A tyrosine on an exposed strand sat at the center of the site, offering its backbone to a strand of the binder and its ring to a helix. It belonged to the target, a SIMPL domain-containing protein from Bacillales, and the binder was a 92-residue minibinder. All structures here were computed, and every change in binding is a prediction rather than a measurement.

Target sequence: MYYSYPGYQNMGFRQPNDQAKLNRLTVTGEGSVSAVPDQAMITIGVITENMNLSTAQKENAAKTSSVINALMSLGISQQDIQTSSYRIEPQYNYENGQQTFRGYRVEHQLQVTVKDISKTGQVIDQAVASGANSVSSIQFTVSNPDAFYNQALTAAIQNAQQKAVSMARALQVTLQPVPIVVQELSQPLPPTPVPFQAATLAQGAGTPIQPGENKITATVKIEYTYS

Starting binder: DDDDDDDDDDDDRLRGVIRTPNIDFEEFEEIMDEFAELIEEFDEYVVFYATVNGDYIDFEYEFRGRDGEDREEFERKFERLVEEVKEIIEDR

Here is the predicted structure of the unmutated complex.
């Protein structure tokens, strides 16, 4: 084909303008859900000391077994009772520049998952009654964080849709309700343990324990067309 | 009490760690029983510390020589400790 004048496209070549490309409305949406923890993770320990290491360890093992059995009698499965740490260490007293051997310390820490959060106080009380003498942390978690993230995604999409409708109305245009692009901008994060907010650890079942909330957020970008 | 992590890592302290897959409670108890017997074999300060990290267990051990012990003897005793710890854990 032959060359044509400047500003003149050759041979009926005209790029079709896709009205969807010219009339685009892009919004970001944010959604969040408050996930109320439904499980507790408790670190419960047995600490024994004796001048004889074998004695300290045997006493520790006996008390640890008693704790585990008592917790299983409360309905906690064996797989929800896990050793988190174990320590064997010689101990010394220090007075006036003198170091005197005091014996051996054996420390066995268990991480216990309590799937009925309302029983957390009862679990602690029973563990202490059975030989536990250390409670080093209580953390509240969400058992199904992916389900909450999907709810946050739904909320983010709804937020973006509401924004798009408001913008279209202000522009006096008609929004095409079916988006041409939906992009997830966020991703699920591992659940963050919720700190213990209130309650006494010495109280048994029936004392309310009020965990904090875990906020799960999703963000999307949505493109619409309008006319 | 003296925690070995409070001192700078110098000539009087040696450490090791062995990572294993997570194990059941019964096997864990057997390992800790053998570690207790191992501690009693040494006149030196020995600490065992096991931490569960999800699917793994880290078995940490620290060894501190006695006052006046020469360096070659200290290191030889530590090498013996390392070999015994490996035998307890890796023969499972």
């Amino acid at each position: 084909m032959y060359y044509s004048y400047p500003g003149y496209q050759n041979m009926g070549f005209r790029q079709p303008n896709d009205q969807a490309k010219l009339n685009r409305l892009t919004v970001t949406g944010e959604g969040s859900v408050s996930a109320v923890p439904d499980q507790a993770m408790i670190t419960i320990g047995v600490i024994t000391e004796n001048m004889n290491l074998s004695t300290a360890q045997k006493e520790n093992a006996a008390k640890t077994s008693s704790v585990i059995n008592a917790l299983m009698s409360l309905g906690i499965s064996q797989q929800d009772i896990q050793t988190s740490s174990y320590r064997i260490e010689p101990q010394y007293n220090y007075e006036n520049g003198q170091q005197t051997f005091r014996g051996y310390r054996v420390e066995h820490q268990l991480q216990v998952t309590v799937k009925d959060i309302s029983k957390t106080g009862q679990v602690i009380d029973q563990a202490v009654a059975s030989g536990a003498n250390s409670v080093s942390s209580i953390q509240f978690t969400v058992s199904n964080p992916d389900a909450f993230y999907n709810q946050a995604l739904t909320a983010a999409i709804q937020n973006a849709q509401q924004k798009a409708v408001s913008m279209a109305r202000a522009l006096q245009v008609t929004l095409q309700p079916v988006p041409i692009v939906v992009q997830e901008l966020s991703q699920p994060l591992p659940p963050t343990p919720v700190p213990f907010q209130a309650a006494t650890l010495a109280q048994g079942a029936g004392t309310p324990i009020q965990p904090g909330e875990n906020k799960i957020t999703a963000t999307v970008k949505i493109e619409y067309t309008y006319s | 009490d003296d925690d070995d992590d409070d001192d700078d890592d110098d000539d009087d302290r040696l450490r090791g760690v062995i990572r294993t897959p997570n194990i059941d409670f019964e096997e864990f108890e057997e390992i800790m029983d053998e570690f207790a017997e191992l501690i009693e074999e040494f006149d030196e300060y020995v600490v065992f510390y096991a931490t569960v990290n999800g699917d793994y267990i880290d078995f940490e051990y620290e060894f501190r020589g006695r006052d006046g012990e020469d360096r070659e003897e200290f290191e030889r005793k530590f090498e013996r400790l390392v070999e015994e710890v490996k035998e307890i854990i890796e023969d499972r």

In the starting model, the binder's second strand paired with the target through backbone hydrogen bonds from F48, A50 and V52 to target I88, Y86 and S84. The binder's first helix lay alongside, reaching from target I68 and H108 across Y86 to L53. Each round made swaps in the incumbent, the best design so far, and was judged against it.

## Round 1: positions 25 and 49

F25→Y with Y49→R was predicted to be neutral, and the starting design stayed. On the helix, Y25 kept the phenylalanine's contact with target H108 but lost I68. On the strand, Y49 had rested against target S85 and R87, whereas R49 touched only R87, bringing like charges together at no evident net cost.

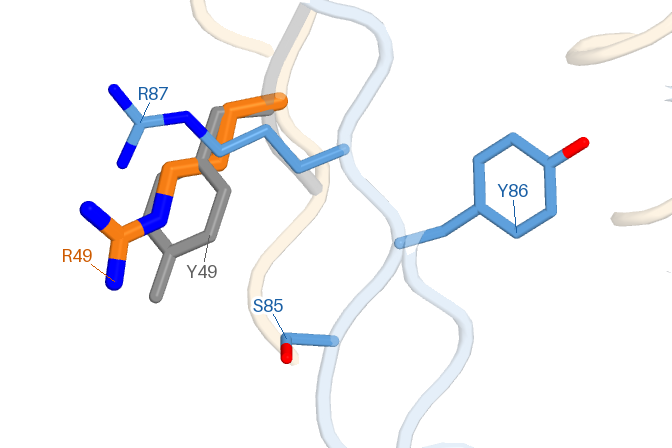
Y49→R near target S85, Y86 and R87, with the old side chain gray, the new one orange and target residues blue. Each close-up shows one of several predicted models, with close polar atoms joined by dashes; the text follows the consensus of the predictions, so the two can differ.

## Round 2: positions 25 and 28

The helix swaps F25→I and F28→Y were computed to be unfavorable and were dropped. Where F25 had leaned on target I68 and H108, I25 only grazed I68, Q78, T83 and L110. Y28 kept its predecessor's contacts with target T83 and Y86. Poorer filling by isoleucine or an ill-accommodated tyrosine hydroxyl could have been responsible.

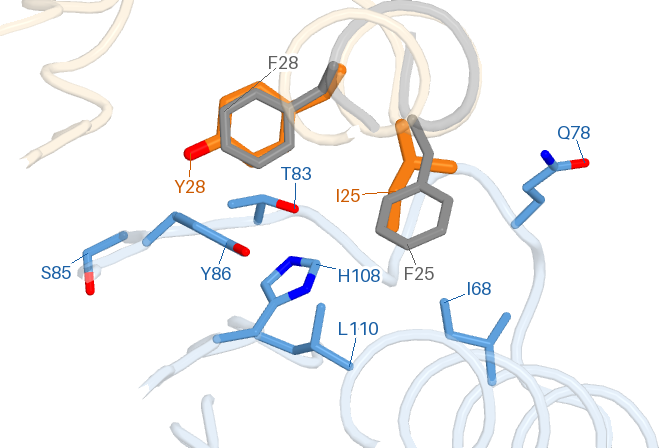
F25→I and F28→Y among target I68, T83, Y86 and H108.

## Round 3: positions 1 and 45

Swapping D1→E and Y45→S, both in loops, left predicted binding about the same, so the incumbent held. Position 1 made no steady contact either way. Serine gave up the tyrosine's hydrogen bond to target E89 and its packing against E89, P90 and Y92. Binder E44 settled against target F101, perhaps compensating.

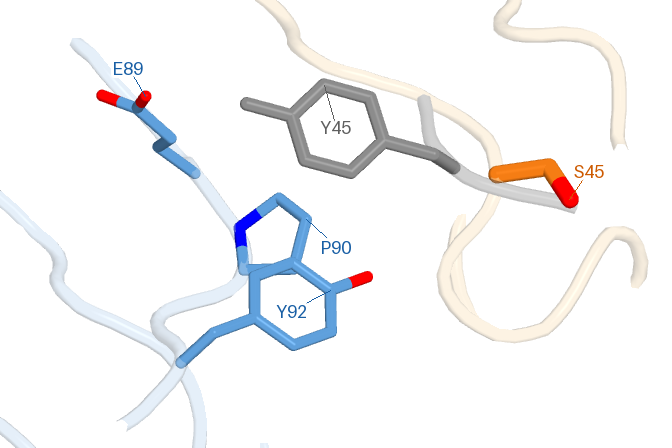
Y45→S beside target E89, P90 and Y92.

## Round 4: positions 39 and 40

I39→V and E40→Q were predicted to diminish binding and were not kept. Both original helix residues had touched target L53, and I39 also reached I88. The variant could not be placed reliably on the target, so a loss of hydrophobic contact from the shorter valine remained conjecture.

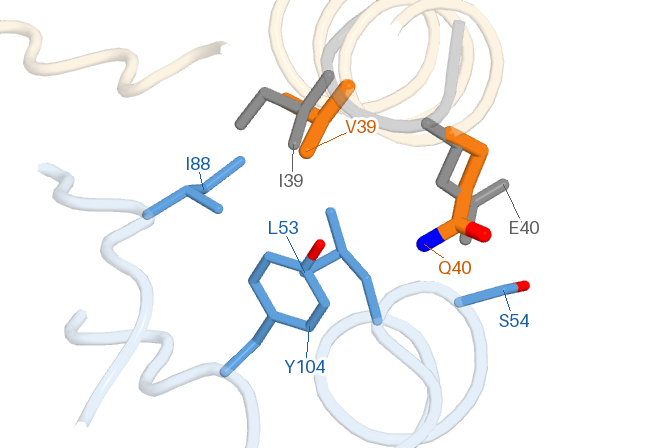
I39→V and E40→Q with target L53, S54, I88 and Y104.

## Round 5: positions 49 and 52

The strand swaps Y49→D and V52→N were predicted to boost binding, and both entered the incumbent. D49 lost the tyrosine's contact with target S85 but formed a salt bridge with R87. Binder N52 preserved the valine's backbone pairing and contact with target S84, and replaced packing against T83 with a hydrogen bond to its backbone. Polar partners seemed to suit this polar stretch of the target, though neither swap was tested alone.

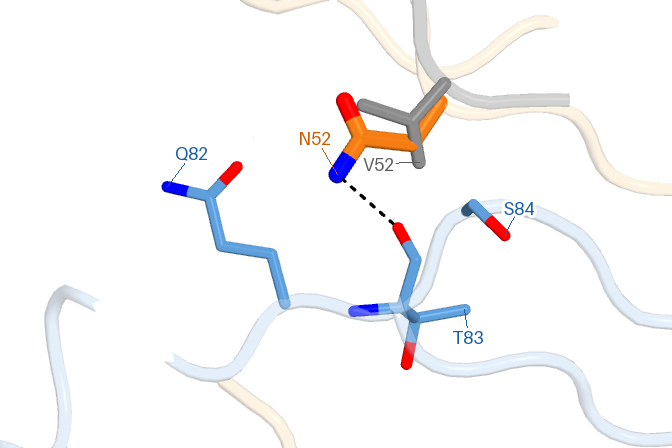
V52→N next to target Q82, T83 and S84.

## Round 6: positions 28 and 52

F28→Y combined with N52→Q was predicted to be strongly deleterious and was discarded. Y28 again touched target T83 and Y86, as phenylalanine had. Q52 retained backbone pairing with target S84 but lost the packing there and the hydrogen bond to T83, suggesting that its amide reached too far. Tyrosine at 28 had now appeared in two unfavorable pairs, so it also remained suspect.

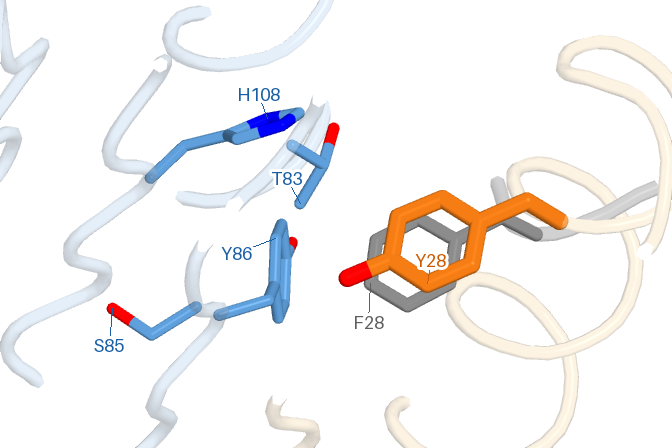
F28→Y amid target T83, S85, Y86 and H108.

## Round 7: positions 25 and 29

Together, F25→Y and E29→M were computed to be favorable and were carried forward. Y25 held on to target I68 and H108, though not T64, which F25 had touched in the incumbent. One helical turn along, E29 had only brushed target A61 and S65, while M29 lay against Y86. Since F25→Y had been part of a neutral pair earlier, removing a carboxylate from beside this largely uncharged surface was a plausible, unproven source of the gain.

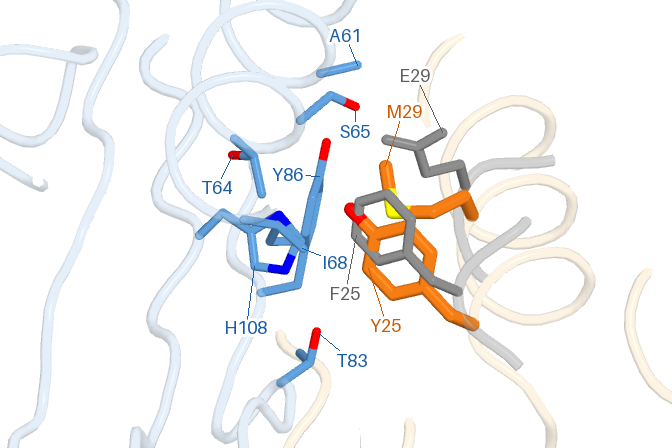
F25→Y and E29→M facing target A61, T64, S65, I68, Y86 and H108.

## Round 8: positions 43 and 44

The loop swaps D43→G and E44→P were predicted to be beneficial, giving a new incumbent. Neither acidic residue had engaged the target steadily. Now the backbone of G43 hydrogen-bonded to target Y104, and P44 made a backbone hydrogen bond to Y92 while resting on F101. Glycine's flexibility and proline's rigid ring may have shaped the loop to fit this aromatic patch. Elsewhere, binder Y25 gained packing with target T64 and binder F48 with target I88, while binder Y45 eased away from target Y92.

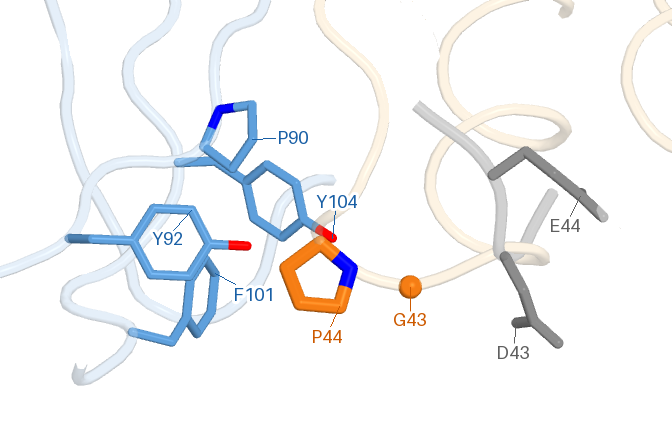
D43→G and E44→P near target P90, Y92, F101 and Y104, with the old binder laid onto the new pose.

## Round 9: positions 45 and 46

Y45→W and V46→N were predicted to diminish binding sharply, and the incumbent stood. Y45 had skimmed target P90 and Y92, and W45 skimmed only Y92. Position 46 stayed in faint contact with target I88 and P90. These small differences did not explain the result, although replacing a strand-favoring valine with asparagine might have disturbed the binder's own structure.

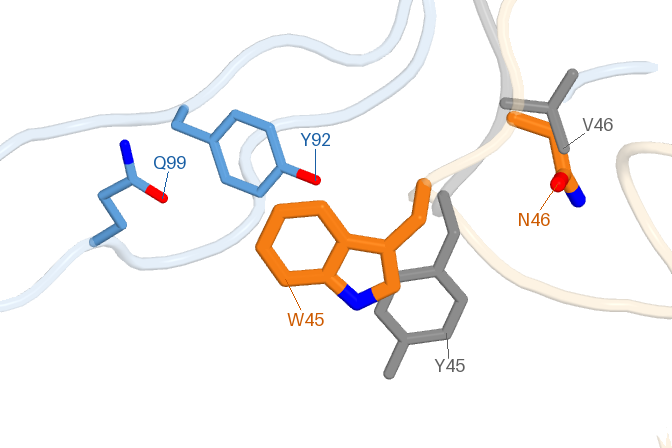
Y45→W and V46→N with target Y92 and Q99.

## Round 10: positions 40 and 49

E40→L plus D49→W was computed to be highly unfavorable and was set aside. L40 touched target L53 and Y104 but lacked the glutamate's hydrogen bond to the L53 backbone. W49 still lay against target R87, without the salt bridge, and binder P44 lost its contact with target F101. The missing charge pair was a likely contributor, but its share could not be separated.

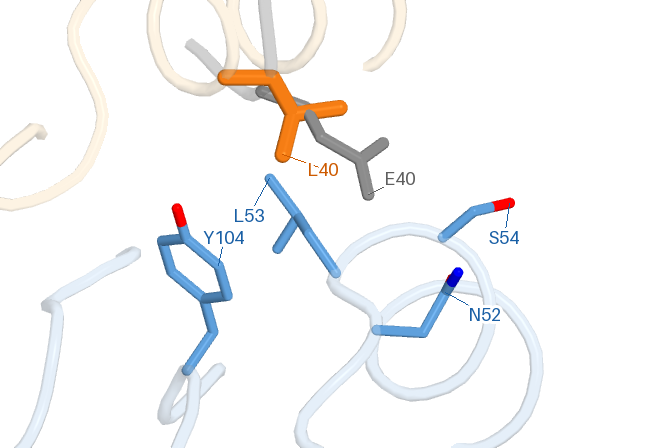
E40→L beside target N52, L53, S54 and Y104.

## Round 11: positions 32 and 65

The prediction for M32→A with G65→K was neutral, and neither was adopted. Like methionine, A32 touched target Y86 and made a backbone hydrogen bond to Q57, so a long side chain seemed dispensable at this helix position. Loop position 65 had no steady contact before or after. Binder I39 and F48 picked up target Y104 and Y86, respectively, while binder Y25 lost target T64.

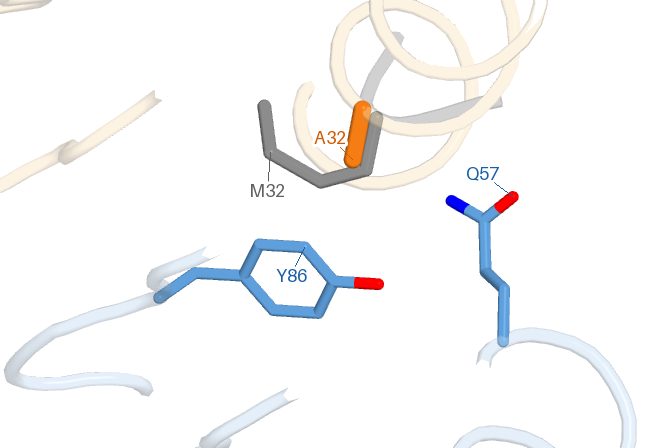
M32→A near target Q57 and Y86.

## Round 12: positions 9 and 20

D9→V and T20→A made no appreciable difference to computed binding, and the incumbent remained. Both lay in binder loops that had no stable contact with the target in either version. A new hydrogen bond from binder Y25 to the backbone of target A61 brought no evident benefit.

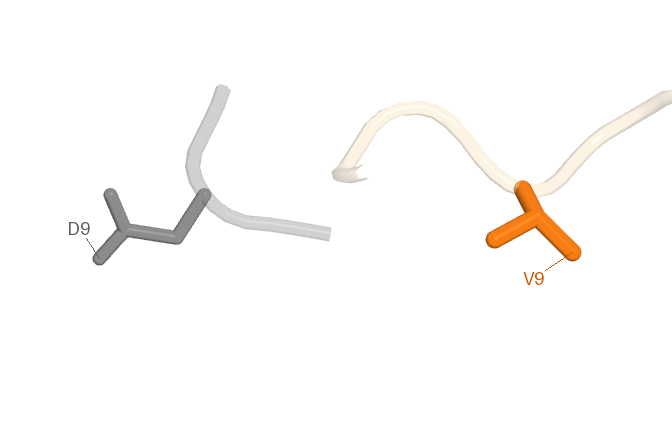
D9→V, with the old binder laid onto the new pose and no target residue close enough to draw.

## Round 13: positions 29 and 40

On the helix, M29→I and E40→A were predicted to be neutral and were not retained. Position 29 shifted from target Y86 to A61 and T64. A40 still touched target L53 without the glutamate's hydrogen bond, hinting that losing this bond was not the main problem in round 10. Binder Y25 traded target T64 and H108 for a hydrogen bond to N69, while binder A36 and F48 gained contacts with target Q57 and Y86, respectively.

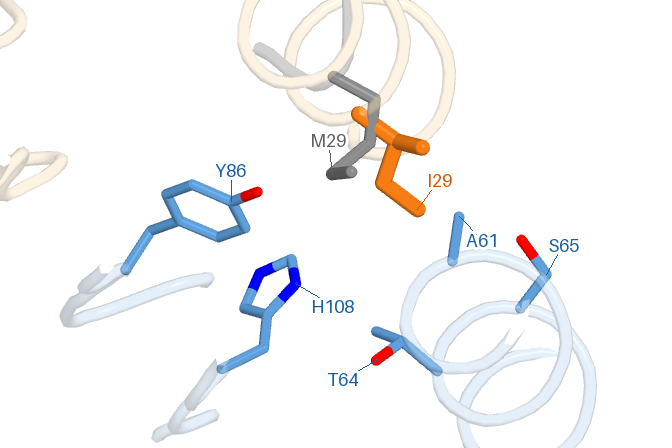
M29→I among target A61, T64, S65, Y86 and H108.

## Round 14: positions 29 and 33

With M29→K and D33→A, predicted binding was essentially unchanged, and the incumbent stayed. K29 met target A61 instead of Y86, and helix position 33 remained at the fringe of target Q57. Binder Y25 gained contact with target S65, binder A36 with target Q57, and binder E40 hydrogen-bonded to the backbone of target S54. Tolerance of both isoleucine and lysine suggested that round 7 owed little to methionine specifically.

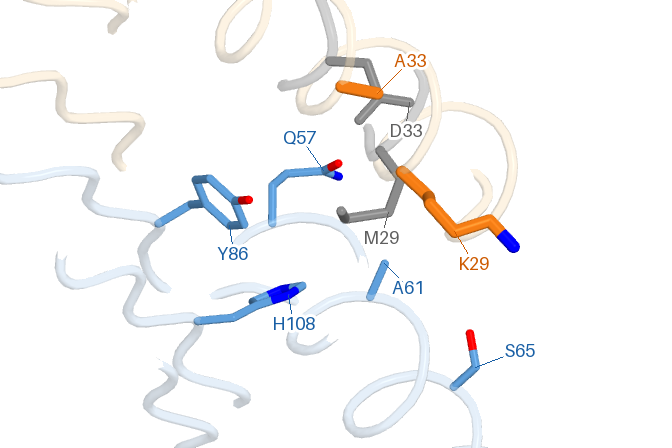
M29→K and D33→A facing target Q57, A61, S65 and Y86.

## Round 15: positions 43 and 50

G43→M and A50→K were predicted to be severely deleterious and were rejected. G43 and A50 had made backbone hydrogen bonds to target Y104 and Y86, respectively, but the variant gave no trustworthy bound arrangement to compare. Methionine may have disfavored the loop's shape, or lysine may have crowded the paired strands.

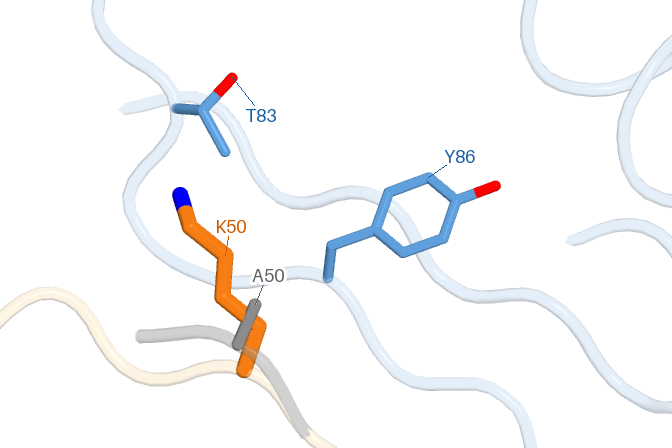
A50→K next to target T83 and Y86.

## Round 16: positions 28 and 48

The pair F28→N and F48→I was computed to be very unfavorable, leaving the incumbent in place. F28 had covered target T83 and Y86, and F48 had both paired with and leaned against target I88. The new complex was too uncertain for its contacts to be read. Removing both rings plausibly depleted the hydrophobic packing where helix and strand met the target.

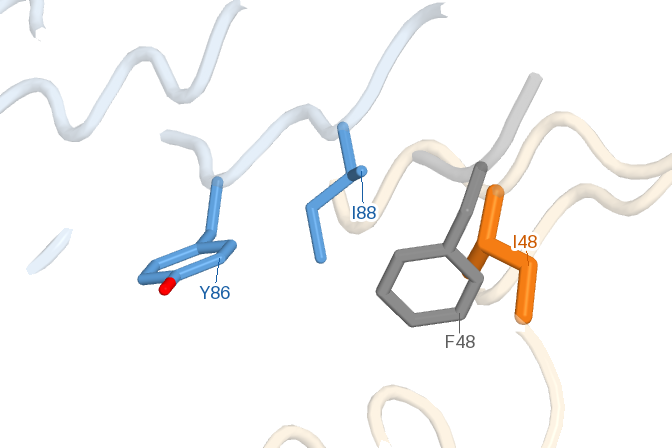
F48→I beside target Y86 and I88.

## The resulting design

The best design overall came from round 8 and carried F25→Y, E29→M, D43→G, E44→P, Y49→D and V52→N. It was predicted to bind far better than the start, with a confidently modelled interface.

Final binder: DDDDDDDDDDDDRLRGVIRTPNIDYEEFMEIMDEFAELIEEFGPYVVFDATNNGDYIDFEYEFRGRDGEDREEFERKFERLVEEVKEIIEDR

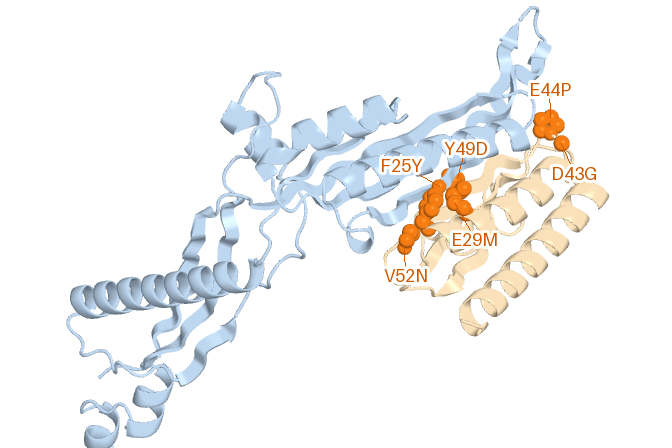
The whole final complex, with the target pale blue, the binder pale orange and side chains that differ from the start as orange spheres.

The predictions favored a binder strand that paired with target S84, Y86 and I88. Along it, the preferred binder residues were phenylalanine at 48, aspartate at 49 opposite target R87, a small alanine at 50, and asparagine at 52 within reach of the target T83 backbone. In the preceding loop, they favored G43 and P44 against target Y92, F101 and Y104.

On the binder helix, they favored an aromatic ring at 25 by target I68 and H108, phenylalanine at 28 over target T83 and Y86, and isoleucine at 39 by target L53. Position 29 accepted methionine, isoleucine or lysine in place of glutamate, and positions 32, 33 and 40 tolerated alanine.

Because swaps came in pairs, the individual warnings remained inferences. The predictions argued against polar substitutions at 28 or 46, long side chains at 43 or 50, tryptophan at 45 or 49, glutamine at 52, leucine or glutamine at 40, and smaller side chains at 25, 39 or 48.